Researcher: The target is a YwqK family antitoxin from Bacteroidota, possibly a single domain of it, and the binder is a nanobody, numbered sequentially along its chain.

Target: MKKILGLILIASISLTTSSCGEEKKAPKKETADDLVEIKNGIYTEYYPGRKAVKFKGPQDENSQRNGRWFFYDERGNELSMTEYVNGKKHGFIFVRYPSGAMRYTGEFNMDKEAGLWKFYKEDGSLISEKDYGNTEIIQ

Starting binder: EVQLVESGGGLVQPGRSLTLSCAASGFTFSEALMGWYRQAPGKQRELVAAIGSTLPIYADSVKGRFTISRDNAKNSIYLQMNSLRPEDTALYYCAAQELGRGPRDYWGQGTQVTVSS

Structure prediction before any mutation:
């Protein structure tokens, strides 16, 4: 029994039947996985089009971040860097405004703020700074 | 979807106090650098206060008058603003940055604070 619904509509779908072969499924999405390359322990993620690096850094043997991780704009300027040890923020961080001016710098000790932190206005003048010192290191 | 919703702004006389609140959702709140920014007409947006997992940091212009606080159980930050001055008049924004996901900021729509006699 065939139900003929007006034409129109494409909409839908369905599970039906044997005529499903040519359904044009949308192409595989252009996801972060399609834009990600891991080679020799270095994670690289691209902007759509794969011409500019968006995010890059080393991984340890468990695929956790380990070392310096950079985020770039589409022109290749470094907009941020965060240091990691085995998946935890450890070491220095800087973050810039989209203009490239420094926004803040600081340090982490195993995901906790440590050391000297400085925050800037976009014109480069200092808003404030604070020294958090060292956090006791637990091995 | 990330959402930041500010509240608590208003019109107050100089010398009075206000408390701003920001409720957040859509990201791991406890791992975010949270902050309050403000923008007066004709001026650039500027940091007022920020708070991570440890002690907060303040702009020099508000140090001693404003206090930022964080409640991870409610996914919220607050700004207690005491001894308000006409120069504190601005649109106040809540902001969040998830470290480790690039320099992307999330911003609320802002709440207006007006200090006028």

What is the site like?

Modeller: It is mostly strands, where the target's aromatic F71, Y104 and F119 lie among charged residues such as R103 and E113, with R65 and Y132 in loops. Every structure and binding outcome here is computed, not measured.

Researcher: How does the binder variant with S53N, Q97H and P103L rank against the start, our first baseline?

Modeller: Below it in predicted binding. In the baseline, binder S53 and Q97 hydrogen-bond to target E113 and Y104, while P103 rests on target F71 and L79. The variant cannot be placed reliably, so the cause is unclear.

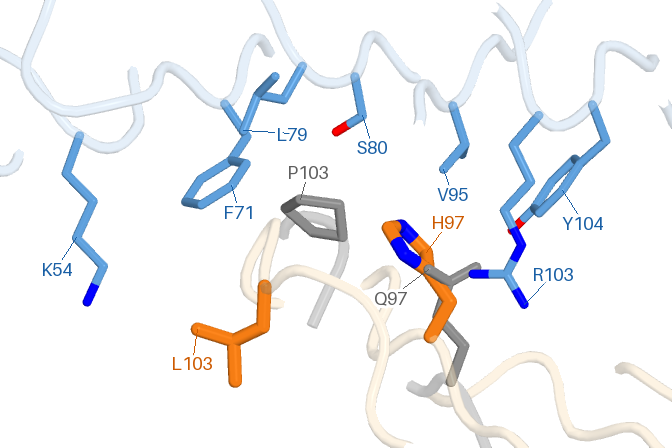
P103L and Q97H near target F71, L79 and Y104, with old side chains gray, new ones orange and target residues blue. The close-ups each come from a single predicted structure, whose polar contacts are dashed; the discussion ignores those that don't recur across predictions.

Researcher: Do I57Y, Y58S and D105G improve or spoil binding?

Modeller: They are predicted to spoil it badly. Binder I57 normally lies against target F119, Y58 makes a backbone hydrogen bond to target S128, and D105 pairs with target R103. No dependable pose emerges, though glycine cannot preserve that salt bridge.

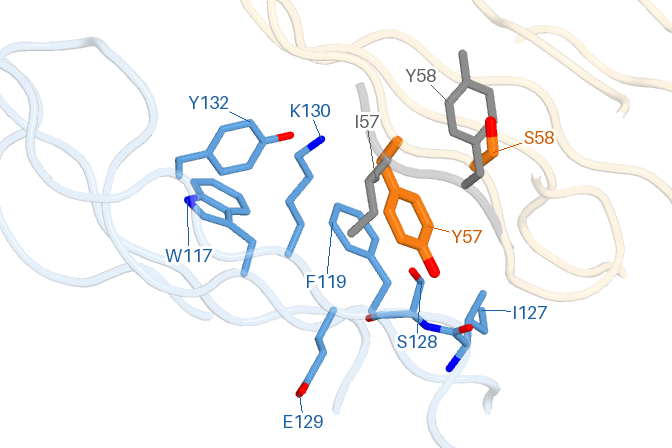
I57Y and Y58S overlaid on the earlier pose, beside target F119 and S128.

Researcher: With L33F, P103T and D105E, does the binder become less sticky?

Modeller: Yes, far less, as modelled. L33 in CDR1 normally sits against target Y104 and F119, and the other substitutions alter CDR3's proline contact and salt bridge. The new arrangement is too uncertain to single out a cause.

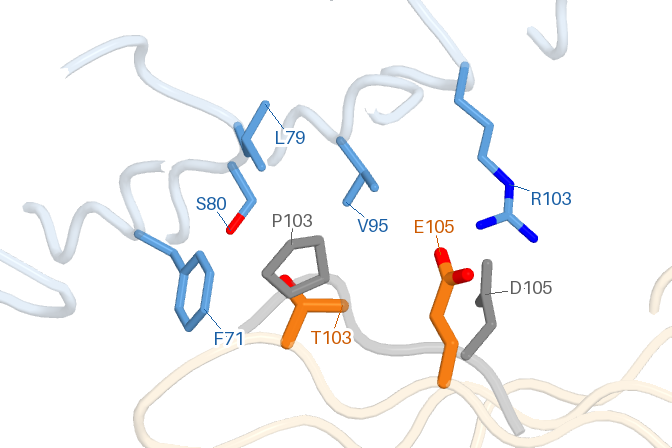
P103T and D105E overlaid on the earlier pose, near target F71, L79 and R103.

Researcher: Give me a call on R101E: keep, cut or indifferent?

Modeller: Keep; predicted binding improves, and this becomes the baseline. The CDR3 arginine only grazes target R65 and F71, whereas glutamate forms a salt bridge with R65. Replacing a like charge with an opposite one probably explains the gain.

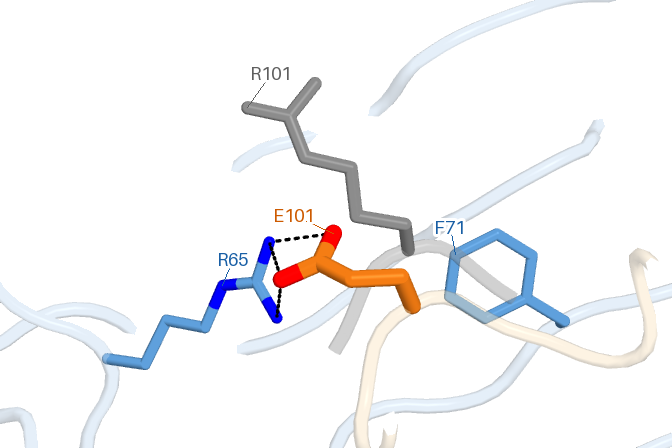
R101E beside target R65 and F71.

Researcher: Does T54V improve affinity?

Modeller: No, predicted affinity is about steady, so the baseline stays. In CDR2, threonine only brushes target E113. Valine makes a backbone hydrogen bond there and nestles against E113 and Y132, but these extra contacts bring no clear benefit.

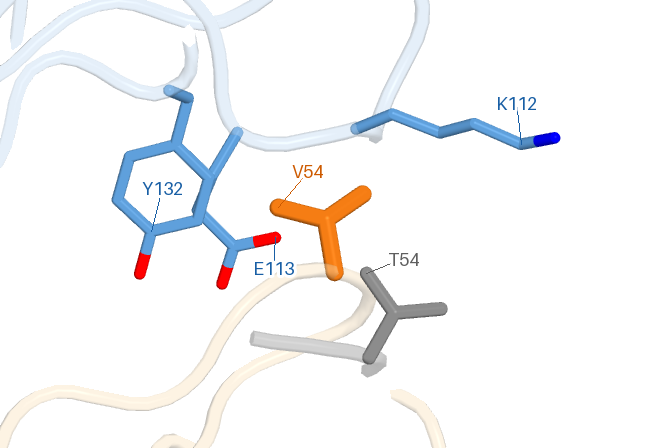
T54V beside target K112, E113 and Y132.

Researcher: If L33N, P56N and G102R were the only differences, would binding remain the same?

Modeller: No, it is expected to fall sharply. Binder P56 and G102 have only glancing contacts, while L33 meets the target's aromatic rings. Polar asparagine may suit those poorly, and arginine may crowd glycine's place, but there is no trustworthy pose to check.

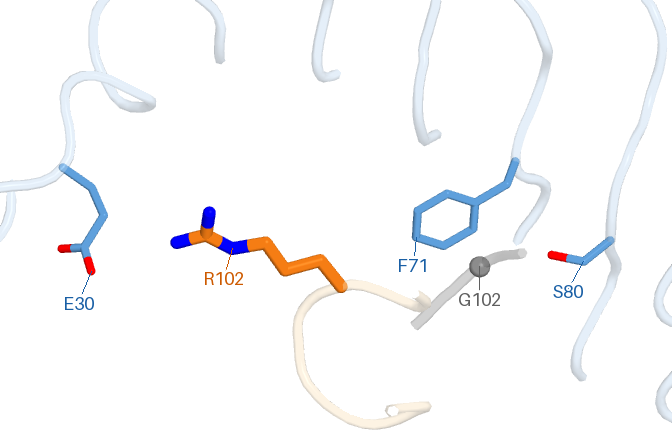
G102R overlaid on the earlier pose, near target F71 and S80.

Researcher: Where does the variant with L33F, Y58Q and E101T rank?

Modeller: Below the baseline in predicted binding. Binder F33 contacts target W117 instead of Y104, still touching F119, and Q58 retains the backbone bond to target S128. T101 gives up the salt bridge to target R65, a plausible contributor to the decline.

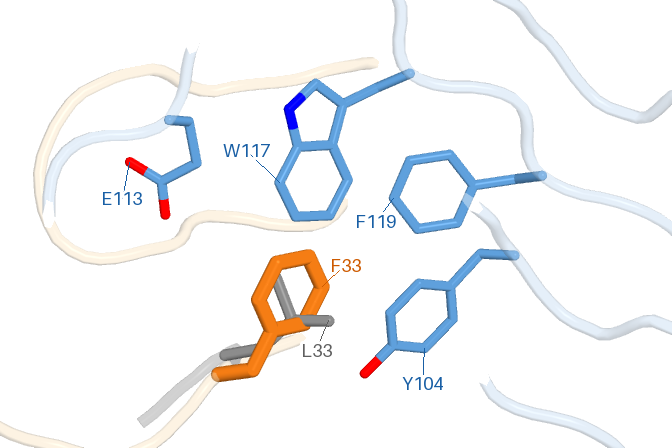
L33F among target Y104, W117 and F119.

Researcher: Do Q97H, G100D and P103N tend to help or harm binding?

Modeller: They harm it greatly in the prediction. These CDR3 positions normally supply contact with target Y104, backbone bonds to R65 and Y84, and packing against F71 and L79. The variant's placement is unresolved, although asparagine seems a poor replacement for proline on a nonpolar surface.

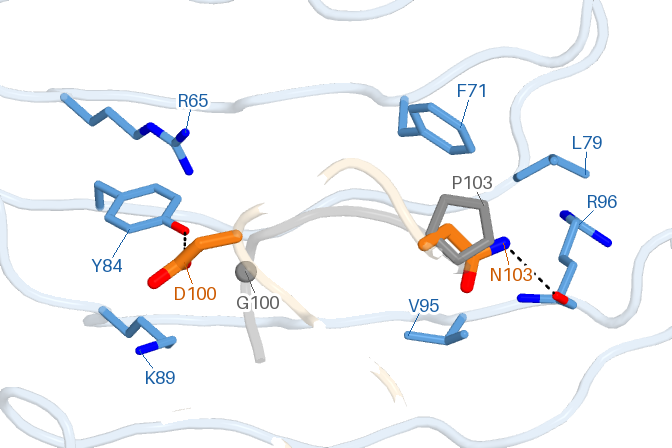
P103N and G100D near target R65, F71, L79 and Y84.

Researcher: Is the binder less sticky with E31D, L33M and P56S?

Modeller: No, it is modelled as stickier, and all three enter the baseline. Binder position 31 has no stable contact either way, and M33 lies against target W117 rather than Y104 and F119. S56 gains a backbone hydrogen bond to target Y132, while neighboring T54 gains bonds to target E113. Removing proline frees a backbone NH and may help CDR2 settle, though that effect is not isolated.

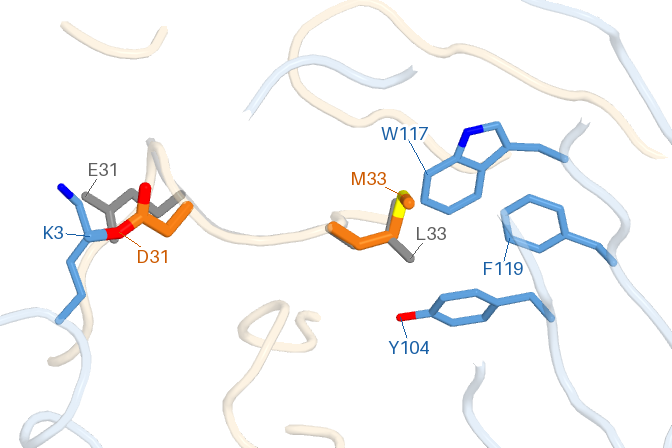
L33M and E31D with target Y104, W117 and F119.

Researcher: Keep or cut L55M, Q97H and L99G?

Modeller: Cut; computed binding worsens. Binder M55 retains leucine's partners, but H97 leaves target Y104 for V95. G99 trades packing against target K89, Y104 and F108 for backbone bonds to R65 and Y84. The pose shifts and binder E101 loses its salt bridge, so the cost may lie in CDR3.

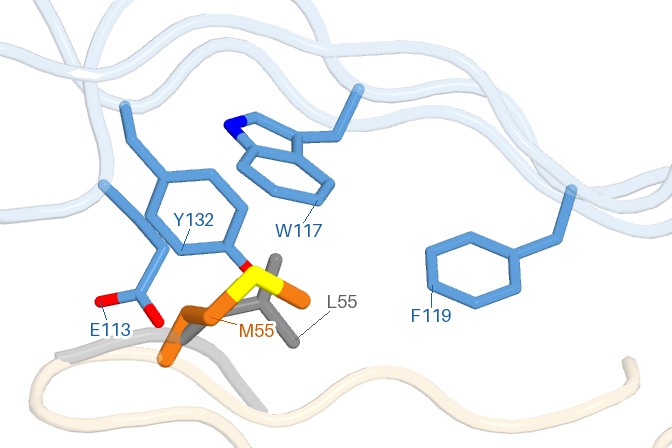
L55M among target E113, W117, F119 and Y132.

Researcher: Do S53N, T54V, L55M and S56G raise affinity?

Modeller: Yes, predicted affinity rises, making this the baseline. These CDR2 residues keep their backbone bonds to target E113 and Y132, while the hydroxyl bonds to E113 disappear and V54 presses against both residues. Binder M55 loses target W117, M33 returns to target Y104, and G100 regains its bond to target Y84. No single substitution can take the credit.

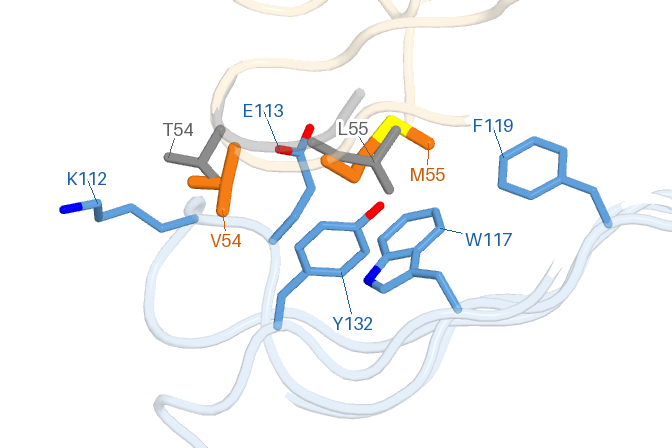
L55M and T54V near target E113, F119 and Y132.

Researcher: With only G56S, Q97H and G100F changed, would binding stay the same?

Modeller: No, it is predicted to increase, and all three carry forward. Binder S56 and H97 preserve the contacts with target Y132 and Y104. F100 keeps the backbone bond to target R65, loses the one to Y84, and leans against the arginine, a pairing that often suits aromatic rings. The pose shifts, bringing binder L99 onto target I93 and switching E101's salt bridge from target R65 to K54, so the gain may be shared.

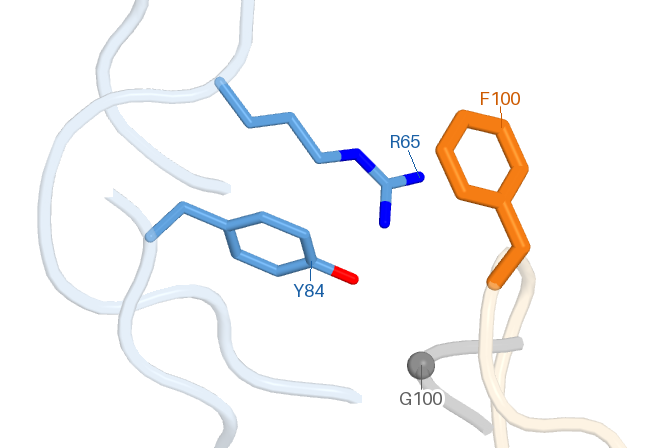
G100F near target R65 and Y84, with the old binder overlaid on the new pose.

Researcher: How does the variant with S56G, H97Y and L99F rank?

Modeller: Far below the baseline in predicted binding. Binder G56 holds the backbone bond, and F99 adds target K89 and F108 to I93. However, Y97 leaves target Y104 for S80 and V95, and binder E101 loses its bridge to target K54. The larger rings may displace CDR3.

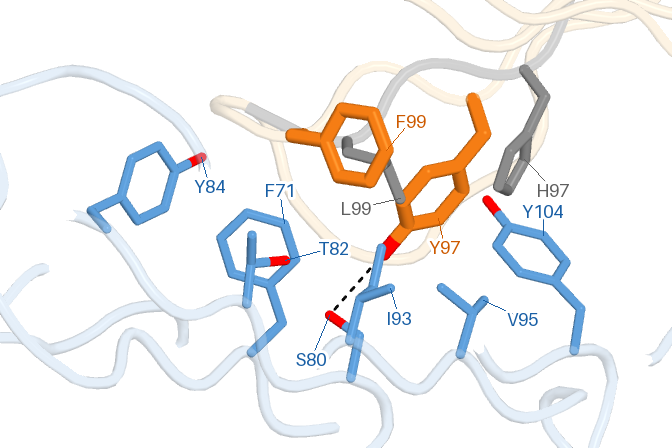
L99F and H97Y near target S80, I93, V95 and Y104.

Researcher: Do V54I, Y58F, F100L and E101D improve binding or spoil it?

Modeller: They spoil it, as computed. Binder I54 exchanges packing against target K112 for E113 and Y132, F58 has no lasting contact, and L100 still meets target R65. D101 loses the salt bridge to target K54 and only skims F55, perhaps because aspartate is shorter, though the pose also moves.

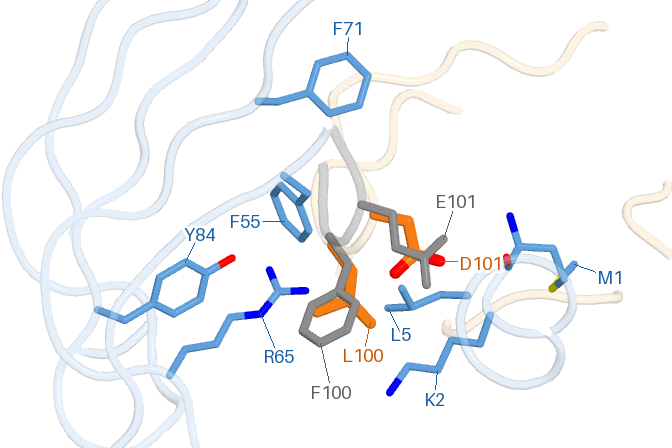
F100L and E101D near target K2, F55, R65 and F71.

Researcher: Do M33I, F100W, G102V and D105W make the binder less sticky?

Modeller: Yes, much less in the prediction. Binder I33 swaps target F119 for W117, W100 rests against target Y84, and V102 reaches target K54 and F71. W105 touches target R103 and Y104 but cannot form aspartate's salt bridge, and binder E101 loses its own as the pose shifts. The added packing apparently cannot replace those charge pairs.

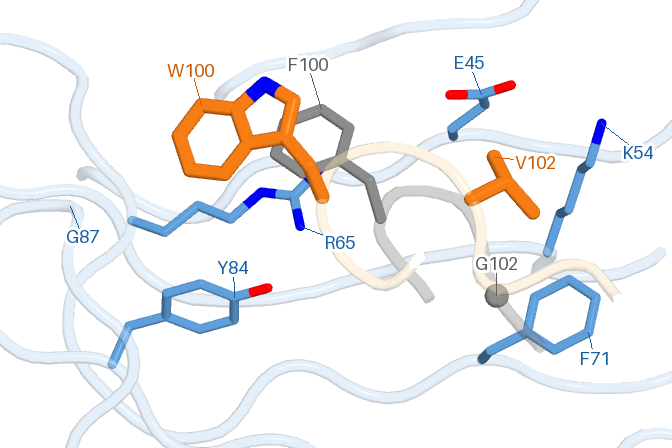
F100W and G102V near target K54, R65, F71 and Y84.

Researcher: Which design is best overall?

Modeller: The one carrying E31D, L33M, S53N, T54V, L55M, P56S, Q97H, G100F and R101E. Its predicted binding is far better than the start's, and its interface is confidently modelled.

Final binder: EVQLVESGGGLVQPGRSLTLSCAASGFTFSDAMMGWYRQAPGKQRELVAAIGNVMSIYADSVKGRFTISRDNAKNSIYLQMNSLRPEDTALYYCAAHELFEGPRDYWGQGTQVTVSS

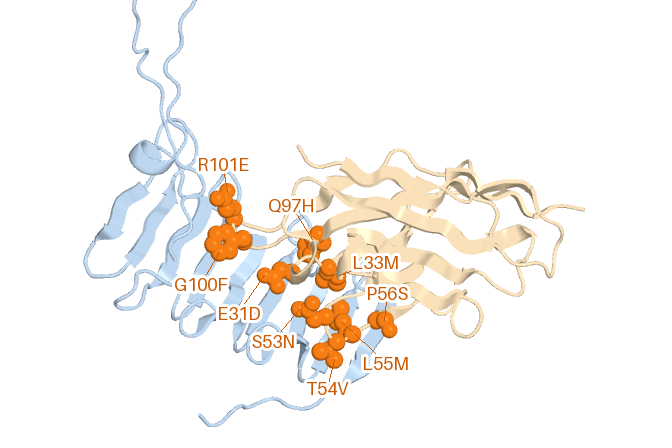
The final complex, with the target pale blue, the binder pale orange and side chains that differ from the start as orange spheres.

Researcher: What does this target want from a binder?

Modeller: The predictions favor acidic CDR3 residues facing the target's basic ones: binder E101 near K54 or R65, and binder D105 against R103. Only E101's benefit is isolated; the rest is inferred from combined substitutions.

They also favor CDR2 backbone bonds to target E113 and Y132, with serine or glycine at binder position 56, and nonpolar side chains at 33, 55 and 57 around target F119. In CDR3, glutamine or histidine suits 97 when it holds target Y104, leucine suits 99, and phenylalanine at 100 fits against target R65.

They argue against losing either salt bridge, pulling binder position 97 away from target Y104, or replacing binder P103 on the nonpolar patch around target L79. Extra bulk is no dependable route to stronger predicted binding.